The target was mannose-6-phosphate isomerase, an enzyme that interconverts mannose 6-phosphate and fructose 6-phosphate; the chain used may be only one domain of it. The binder was a nanobody of 119 residues. Nothing was tested at the bench: the structures were computed, and every effect on binding is a model's prediction.

Target sequence: MKNDNFRTALWTGKFLQLTLMSIEDEIGVEMHPNLDQFIRLEQGEGIIMMGDSRDNLNFRRKVRDAYAIIIPAGIWHNLINTGREPIKLYSIYAPPQHPWGTVHETREDAEENH

Starting nanobody, the first template: QVQLAETGGGLVQPGGARTLSCAASESLDNISFLGWYRQAPGKPRELVAEISARGRKYYGDSLKGRFTISRDNAANTVNLQMNNLAPEDTALYYCNAVVEADEDFKSYWGQGTQVTVSS

In silico complex, binder last:
Amino acid sequence: MKNDNFRTALWTGKFLQLTLMSIEDEIGVEMHPNLDQFIRLEQGEGIIMMGDSRDNLNFRRKVRDAYAIIIPAGIWHNLINTGREPIKLYSIYAPPQHPWGTVHETREDAEENH
Amino acid sequence: QVQLAETGGGLVQPGGARTLSCAASESLDNISFLGWYRQAPGKPRELVAEISARGRKYYGDSLKGRFTISRDNAANTVNLQMNNLAPEDTALYYCNAVVEADEDFKSYWGQGTQVTVSS
């Protein structure tokens, strides 16, 4: 399924949520205290950043299509786009993070609806 | 190996302004992230500002728009403009460069420049 929105919640169940994302610049620094997150890159390249605090994202790794990322609960993180094309990815939150049917057309929309 | 040299520290009155500068031994085009961290006595080192190779800027939560990071490719420097300084801004300020390695990223640090805010 093709997605051009920053985030589209494709499926929301009781125990997990599948989202599609299109990242032009970055996801944005965030932390989820009560869920784990899985990310699989389908297109593009970037850098995943993680750390124990918002002000110290000292774990950094290059990622590209076919890479998987596990972000445990409580870990501050960001994913930045280092390529010319948007990063296309899907993400699984366990348990769900966003309301059923959520669509954020841009990163700014996602930041406003937190 | 990237060497970093900070300048611009010193004593500043409350409400004052100061610009820190960091000269890099390698072209800024070869550095993935450039930034400033600070450490006050008894506190952990914290992010002040960081700029990515694509120009995206990040600031620490406590700075509330008082600080601005910029890069000067001609001078091969990264600069931190600090406005409306307060005693809580007193700290040793470190320049940081994050450079792509084969499988990973490697951080380089300057020796730091002290900024002291007091009347």

Both chains are numbered sequentially as shown, so the nanobody numbers follow no antibody scheme.

The target site combined a strand surface with neighboring loops. I47, M49 and I80 offered a greasy patch, and R60, R61 and K62 formed a positively charged stretch beside it. The loops added acidic D25, E26 and D55, along with N58, T82 and G83.

In the starting model, the nanobody's F33 (CDR1) sat against I47 and I80, while F105 (CDR3) covered I47 and the R60–K62 stretch. Its acidic E50, E100 and D104 formed salt bridges with R60, K62 and R61 respectively, and R56 (CDR2) paired with D25 and E26. Framework residue L47 held D55 through a backbone hydrogen bond.

## Trial 1: Y58F and F105Y

Entry for Y to F at position 58 with F to Y at position 105: relative to the template, predicted binding deteriorated. Y58, in CDR2, had made only slight contact with the target's E26 and N78, whereas F105 lay across I47, R60, R61 and K62. The new side chains could not be placed reliably. One possible reason is that the hydroxyl added at 105 suited the greasy part of that contact poorly, but the pair was not separated. The template stayed.

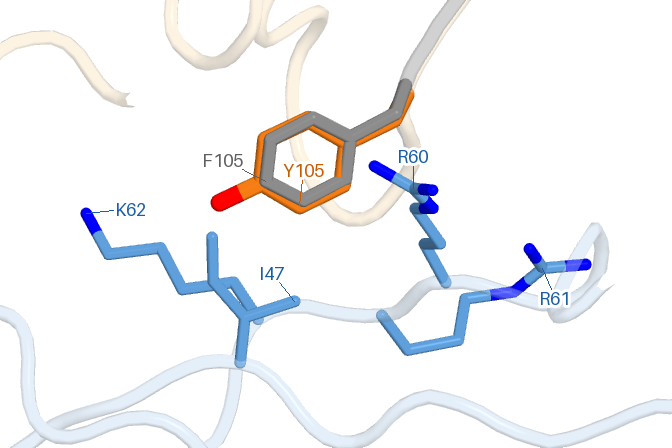
F105Y in close-up, with the old side chain gray, the new one orange, and target residues I47, R60, R61 and K62 blue. Throughout, dashed lines are the polar contacts of just the one model drawn; a bond that most other predictions lack is treated as absent in the text.

## Trial 2: F33V and D104N

It seemed that F to V at position 33 with D to N at position 104, when placed in the template, was highly unfavorable to predicted binding. F33 had rested on the target's I47 and I80, and D104 had formed a salt bridge with R61. Valine is smaller, and asparagine carries no charge, so both contacts were probably weakened. The model gave no dependable placement for either, and the shares of the loss remained unknown. The template was kept.

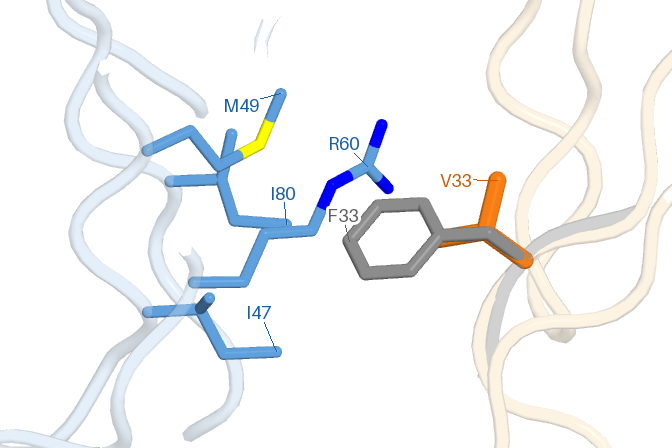
F33V laid onto the earlier design's pose, with target residues I47, M49, R60 and I80.

## Trial 3: F33S and Y58W

Record — substitution set F to S at position 33, Y to W at position 58; standing against the template: predicted to underperform it by a wide margin. Serine is small and polar, a likely poor replacement for the phenyl ring over I47 and I80. Tryptophan enlarged a CDR2 residue that had only grazed E26 and N78. Neither new contact was modelled with confidence, and the trial could not say which mutation cost more. The template was unchanged.

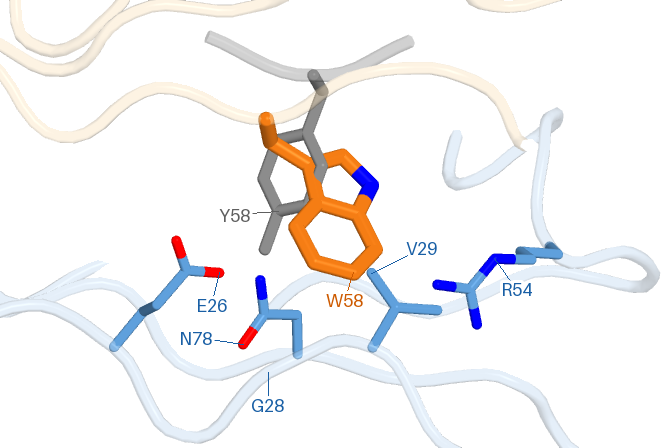
Y58W in close-up, with target residues E26, G28, V29, R54 and N78.

## Trial 4: V98R

Entry for V to R at position 98: relative to the template, predicted binding improved. V98, in CDR3, had only brushed the target's R60. The new arginine lay against R60 and formed a hydrogen bond with N58. Its charge matched that of R60, a likely drawback, but the longer, polar side chain gained a partner that valine could not have had, which may explain the net benefit. Nearby, the nanobody's E103 also gained a backbone-to-backbone hydrogen bond with K62. V98R entered the template.

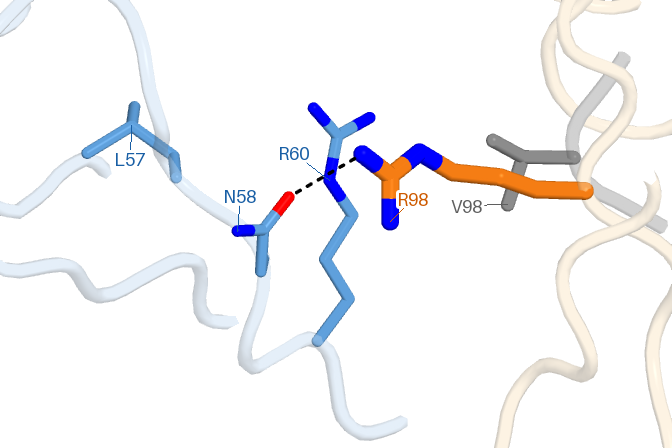
V98R in close-up, with target residues L57, N58 and R60.

## Trial 5: F33G and F105Y

It seemed that F to G at position 33 with F to Y at position 105, when placed in the template, was highly unfavorable to predicted binding. Glycine removed the whole side chain that had covered the target's I47 and I80, and this was probably a major part of the loss. F105Y altered the aromatic residue over I47, R60, R61 and K62, but its share could not be isolated. Neither replacement had a trustworthy pose. The template stayed.

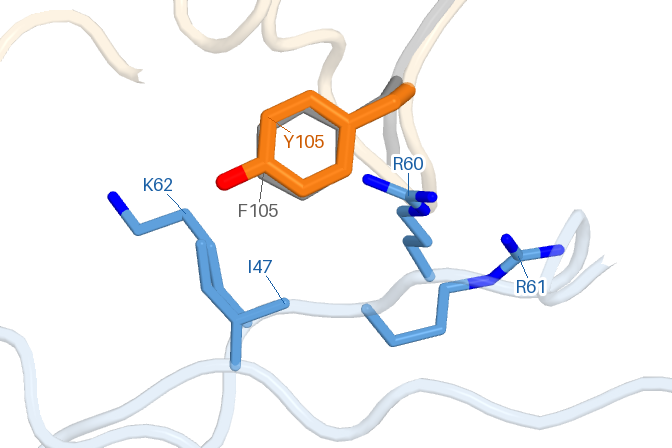
F105Y laid onto the earlier design's pose, with target residues I47, R60, R61 and K62.

## Trial 6: E100W and D104M

Record — substitution set E to W at position 100, D to M at position 104; standing against the template: predicted to underperform it by a wide margin. Both sites lie in CDR3, where E100 had formed a salt bridge with the target's K62 and D104 one with R61. The mutations removed two negative charges facing a positive stretch, a plausible reason for the drop. The new side chains were not placed with confidence, and the two effects stayed entangled. The template was kept.

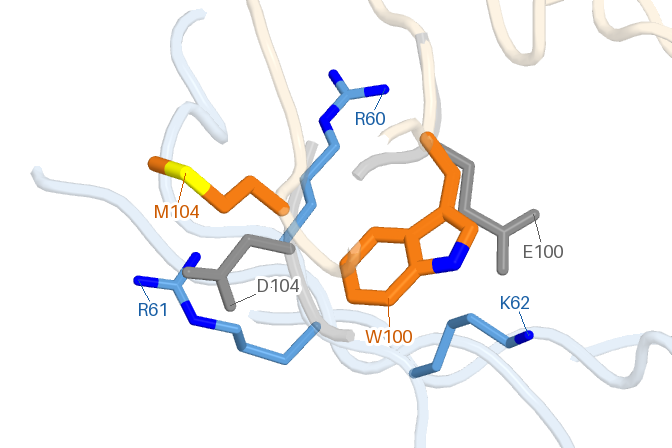
E100W and D104M laid onto the earlier design's pose, with target residues R60, R61 and K62.

## Trial 7: R56K and D102G

Entry for R to K at position 56 with D to G at position 102: relative to the template, predicted binding improved. In the template's model, R56 (CDR2) had bonded to the backbone of the target's D25. K56 instead formed salt bridges with D25 and E26, despite the like charge of R107 nearby. At 102, in CDR3, contact with K62 was marginal before and after. Elsewhere, Y58 settled against I80, while R54 lost a hydrogen bond to the backbone of G83. The acidic pairing of K56 may have helped, but the pair was not separated. Both mutations entered the template.

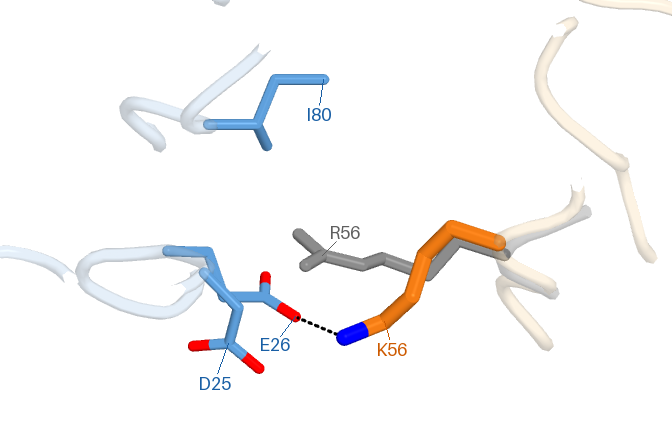
R56K in close-up, with target residues D25, E26 and I80.

## Trial 8: F33T

It seemed that F to T at position 33, when placed in the template, was highly unfavorable to predicted binding. F33 now covered the target's I47, M49 and I80. Threonine kept only a faint contact with R60. With no second mutation present, the loss belonged to this position, probably because a short, partly polar side chain could not fill the greasy patch. The template stayed.

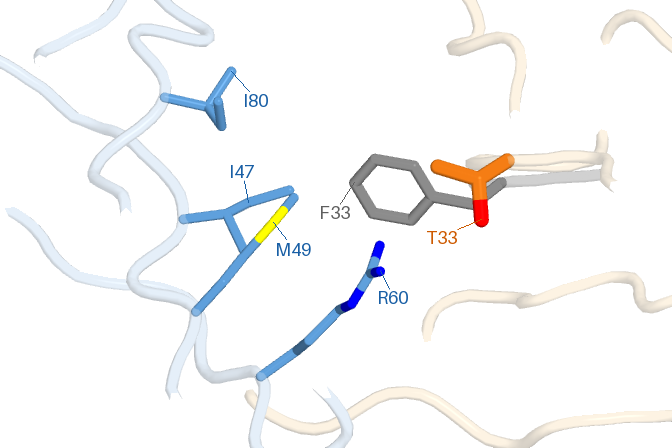
F33T in close-up, with target residues I47, M49, R60 and I80.

## Trial 9: F105L

Record — substitution F to L at position 105; standing against the template: predicted to match it. F105 had spread over the target's I47, R60, R61 and K62. L105 touched R60 alone, with a backbone-to-backbone hydrogen bond to the same residue. The contact area looked smaller, yet the prediction held; perhaps leucine's greasy character and the backbone bond were enough. The template was unchanged.

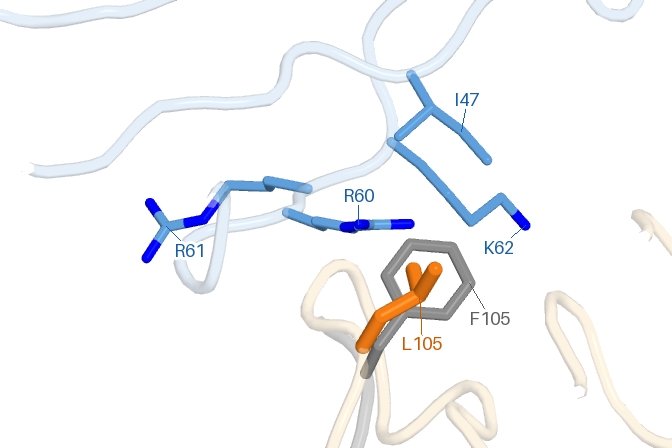
F105L in close-up, with target residues I47, R60, R61 and K62.

## Trial 10: R54E

Entry for R to E at position 54: relative to the template, predicted binding persisted essentially unchanged. R54, in CDR2, had lain against the target's T82 and bonded to its backbone. E54 kept no steady contact at all. The lost contact therefore seemed to contribute little in this model. The template stayed.

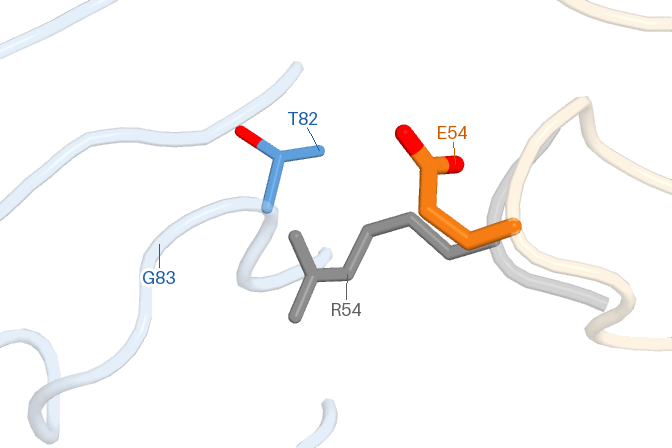
R54E in close-up, with target residues T82 and G83.

## Trial 11: F33G and E50D

It seemed that F to G at position 33 with E to D at position 50, when placed in the template, was highly unfavorable to predicted binding. Glycine left the target's I47, M49 and I80 without their aromatic partner, the likelier source of most of the damage. E50D kept the negative charge facing R60 but shortened the side chain. Neither new contact was modelled reliably, so the effect of E50D remained open. The template was kept.

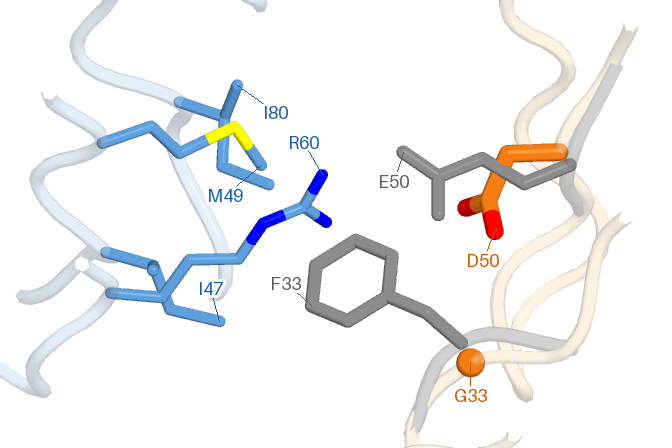
F33G and E50D laid onto the earlier design's pose, with target residues I47, M49, R60 and I80.

## Trial 12: Y58F

Record — substitution Y to F at position 58; standing against the template: predicted to outperform it. Y58 had rested on the target's I80. F58 kept that contact and added M49. Removing the hydroxyl made the ring less polar, which probably suited these two greasy residues. Y58F entered the template.

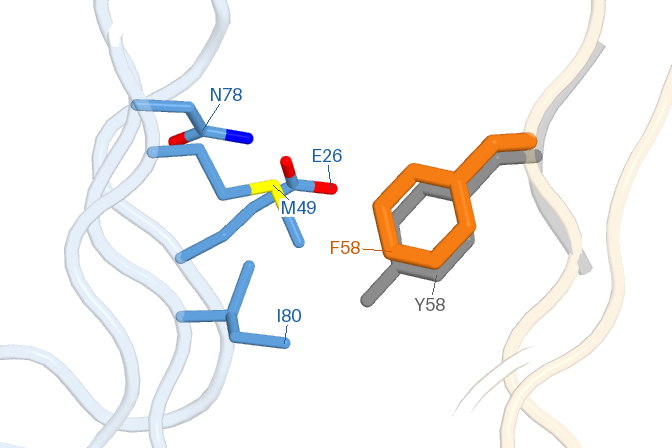
Y58F in close-up, with target residues E26, M49, N78 and I80.

## Trial 13: A101N and E103D

Entry for A to N at position 101 with E to D at position 103: relative to the template, predicted binding persisted essentially unchanged. Position 101 had no steady target contact with either residue. At 103, aspartate kept the hydrogen bonds to the target's K62 and Y67 but lost the side-chain packing against R61 and Y67. The retained bonds may account for the tie. R54 also lost its packing on T82. The template stayed.

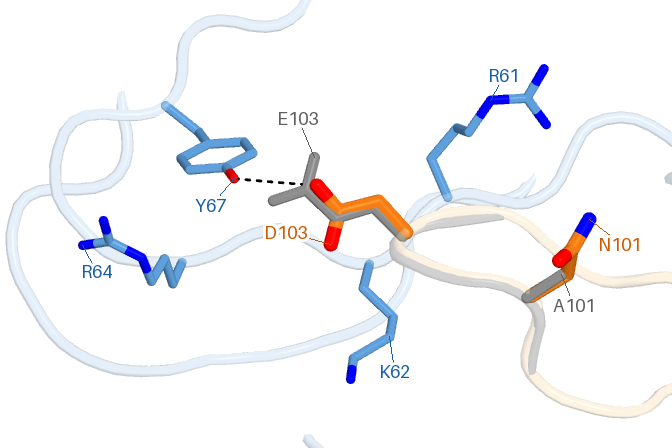
E103D and A101N in close-up, with target residues R61, K62, R64 and Y67.

## Trial 14: S52L

It seemed that S to L at position 52, when placed in the template, was inconsequential for predicted binding. Neither S52 nor L52, in CDR2, held a steady target contact, so the larger greasy side chain probably had nothing to grip. F33 lost its touch on M49 and R54 its packing on T82, without a visible penalty. The template was unchanged.

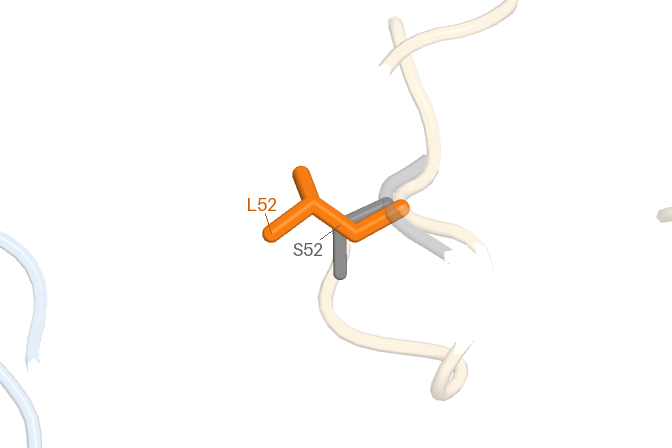
S52L in close-up, with no target residue close enough to be drawn.

## Trial 15: S32A

Record — substitution S to A at position 32; standing against the template: predicted to match it. This CDR1 residue had no steady contact with the target before or after the mutation. Losing a small hydroxyl there would be expected to matter little. The template stayed.

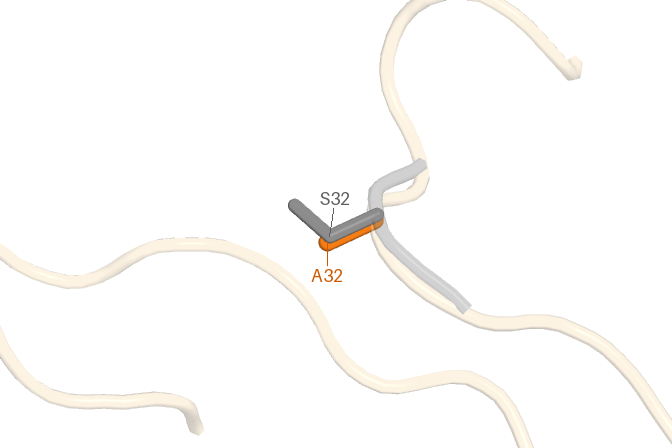
S32A in close-up, with no target residue close enough to be drawn.

## Trial 16: E103D

Entry for E to D at position 103: relative to the template, predicted binding persisted essentially unchanged. D103 kept the backbone-to-backbone bond with the target's K62 and the hydrogen bond to Y67. Its packing shifted from R61 and Y67 to R61 and K62. Both side chains are acidic, and the shorter one evidently served about as well in the model. The template was kept.

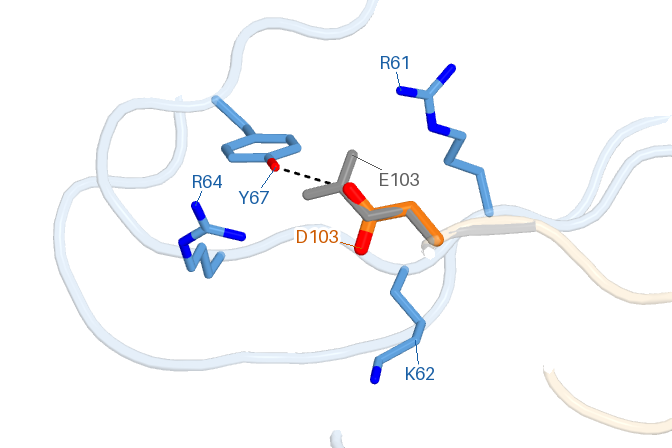
E103D in close-up, with target residues R61, K62, R64 and Y67.

## Final design and lessons

The best design was the template from trial 12, carrying V98R, R56K, D102G and Y58F. It was predicted to bind far better than the starting nanobody, with moderate confidence in its modelled interface.

Final sequence: QVQLAETGGGLVQPGGARTLSCAASESLDNISFLGWYRQAPGKPRELVAEISARGKKFYGDSLKGRFTISRDNAANTVNLQMNNLAPEDTALYYCNARVEAGEDFKSYWGQGTQVTVSS

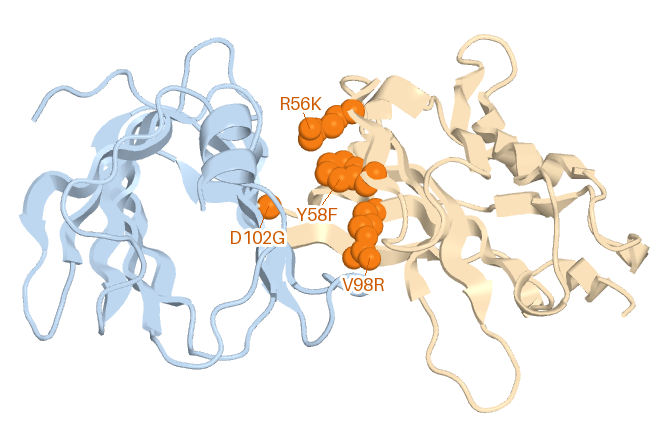
The whole final complex, with the target pale blue, the binder pale orange, and the side chains that differ from the start as orange spheres.

The predictions favor a binder that covers the target's greasy patch and answers its charges. Position 33 is the clearest anchor: it wants phenylalanine against I47, M49 and I80. Threonine alone was heavily penalized, and valine, serine and glycine fared equally badly in pairs. Position 58 favors phenylalanine over tyrosine in the later template; tryptophan was never tested alone. Position 105 accepts phenylalanine or leucine, while tyrosine is doubtful, having appeared only in losing pairs.

Facing R60, R61 and K62, acidic residues at 50, 104 and 100 make sensible partners, though their replacements were tested only in combinations. Position 103 accepts either acid. At 98, arginine is favored for its reach to N58, even beside R60. Lysine at 56 suits D25 and E26, but its benefit was never separated from that of glycine at 102.

Positions 32, 52 and 54 tolerated the single changes tried, so they offer freedom rather than obvious gains. What to avoid most is a small or polar residue at 33; stripping the acidic charges from CDR3 also looks risky.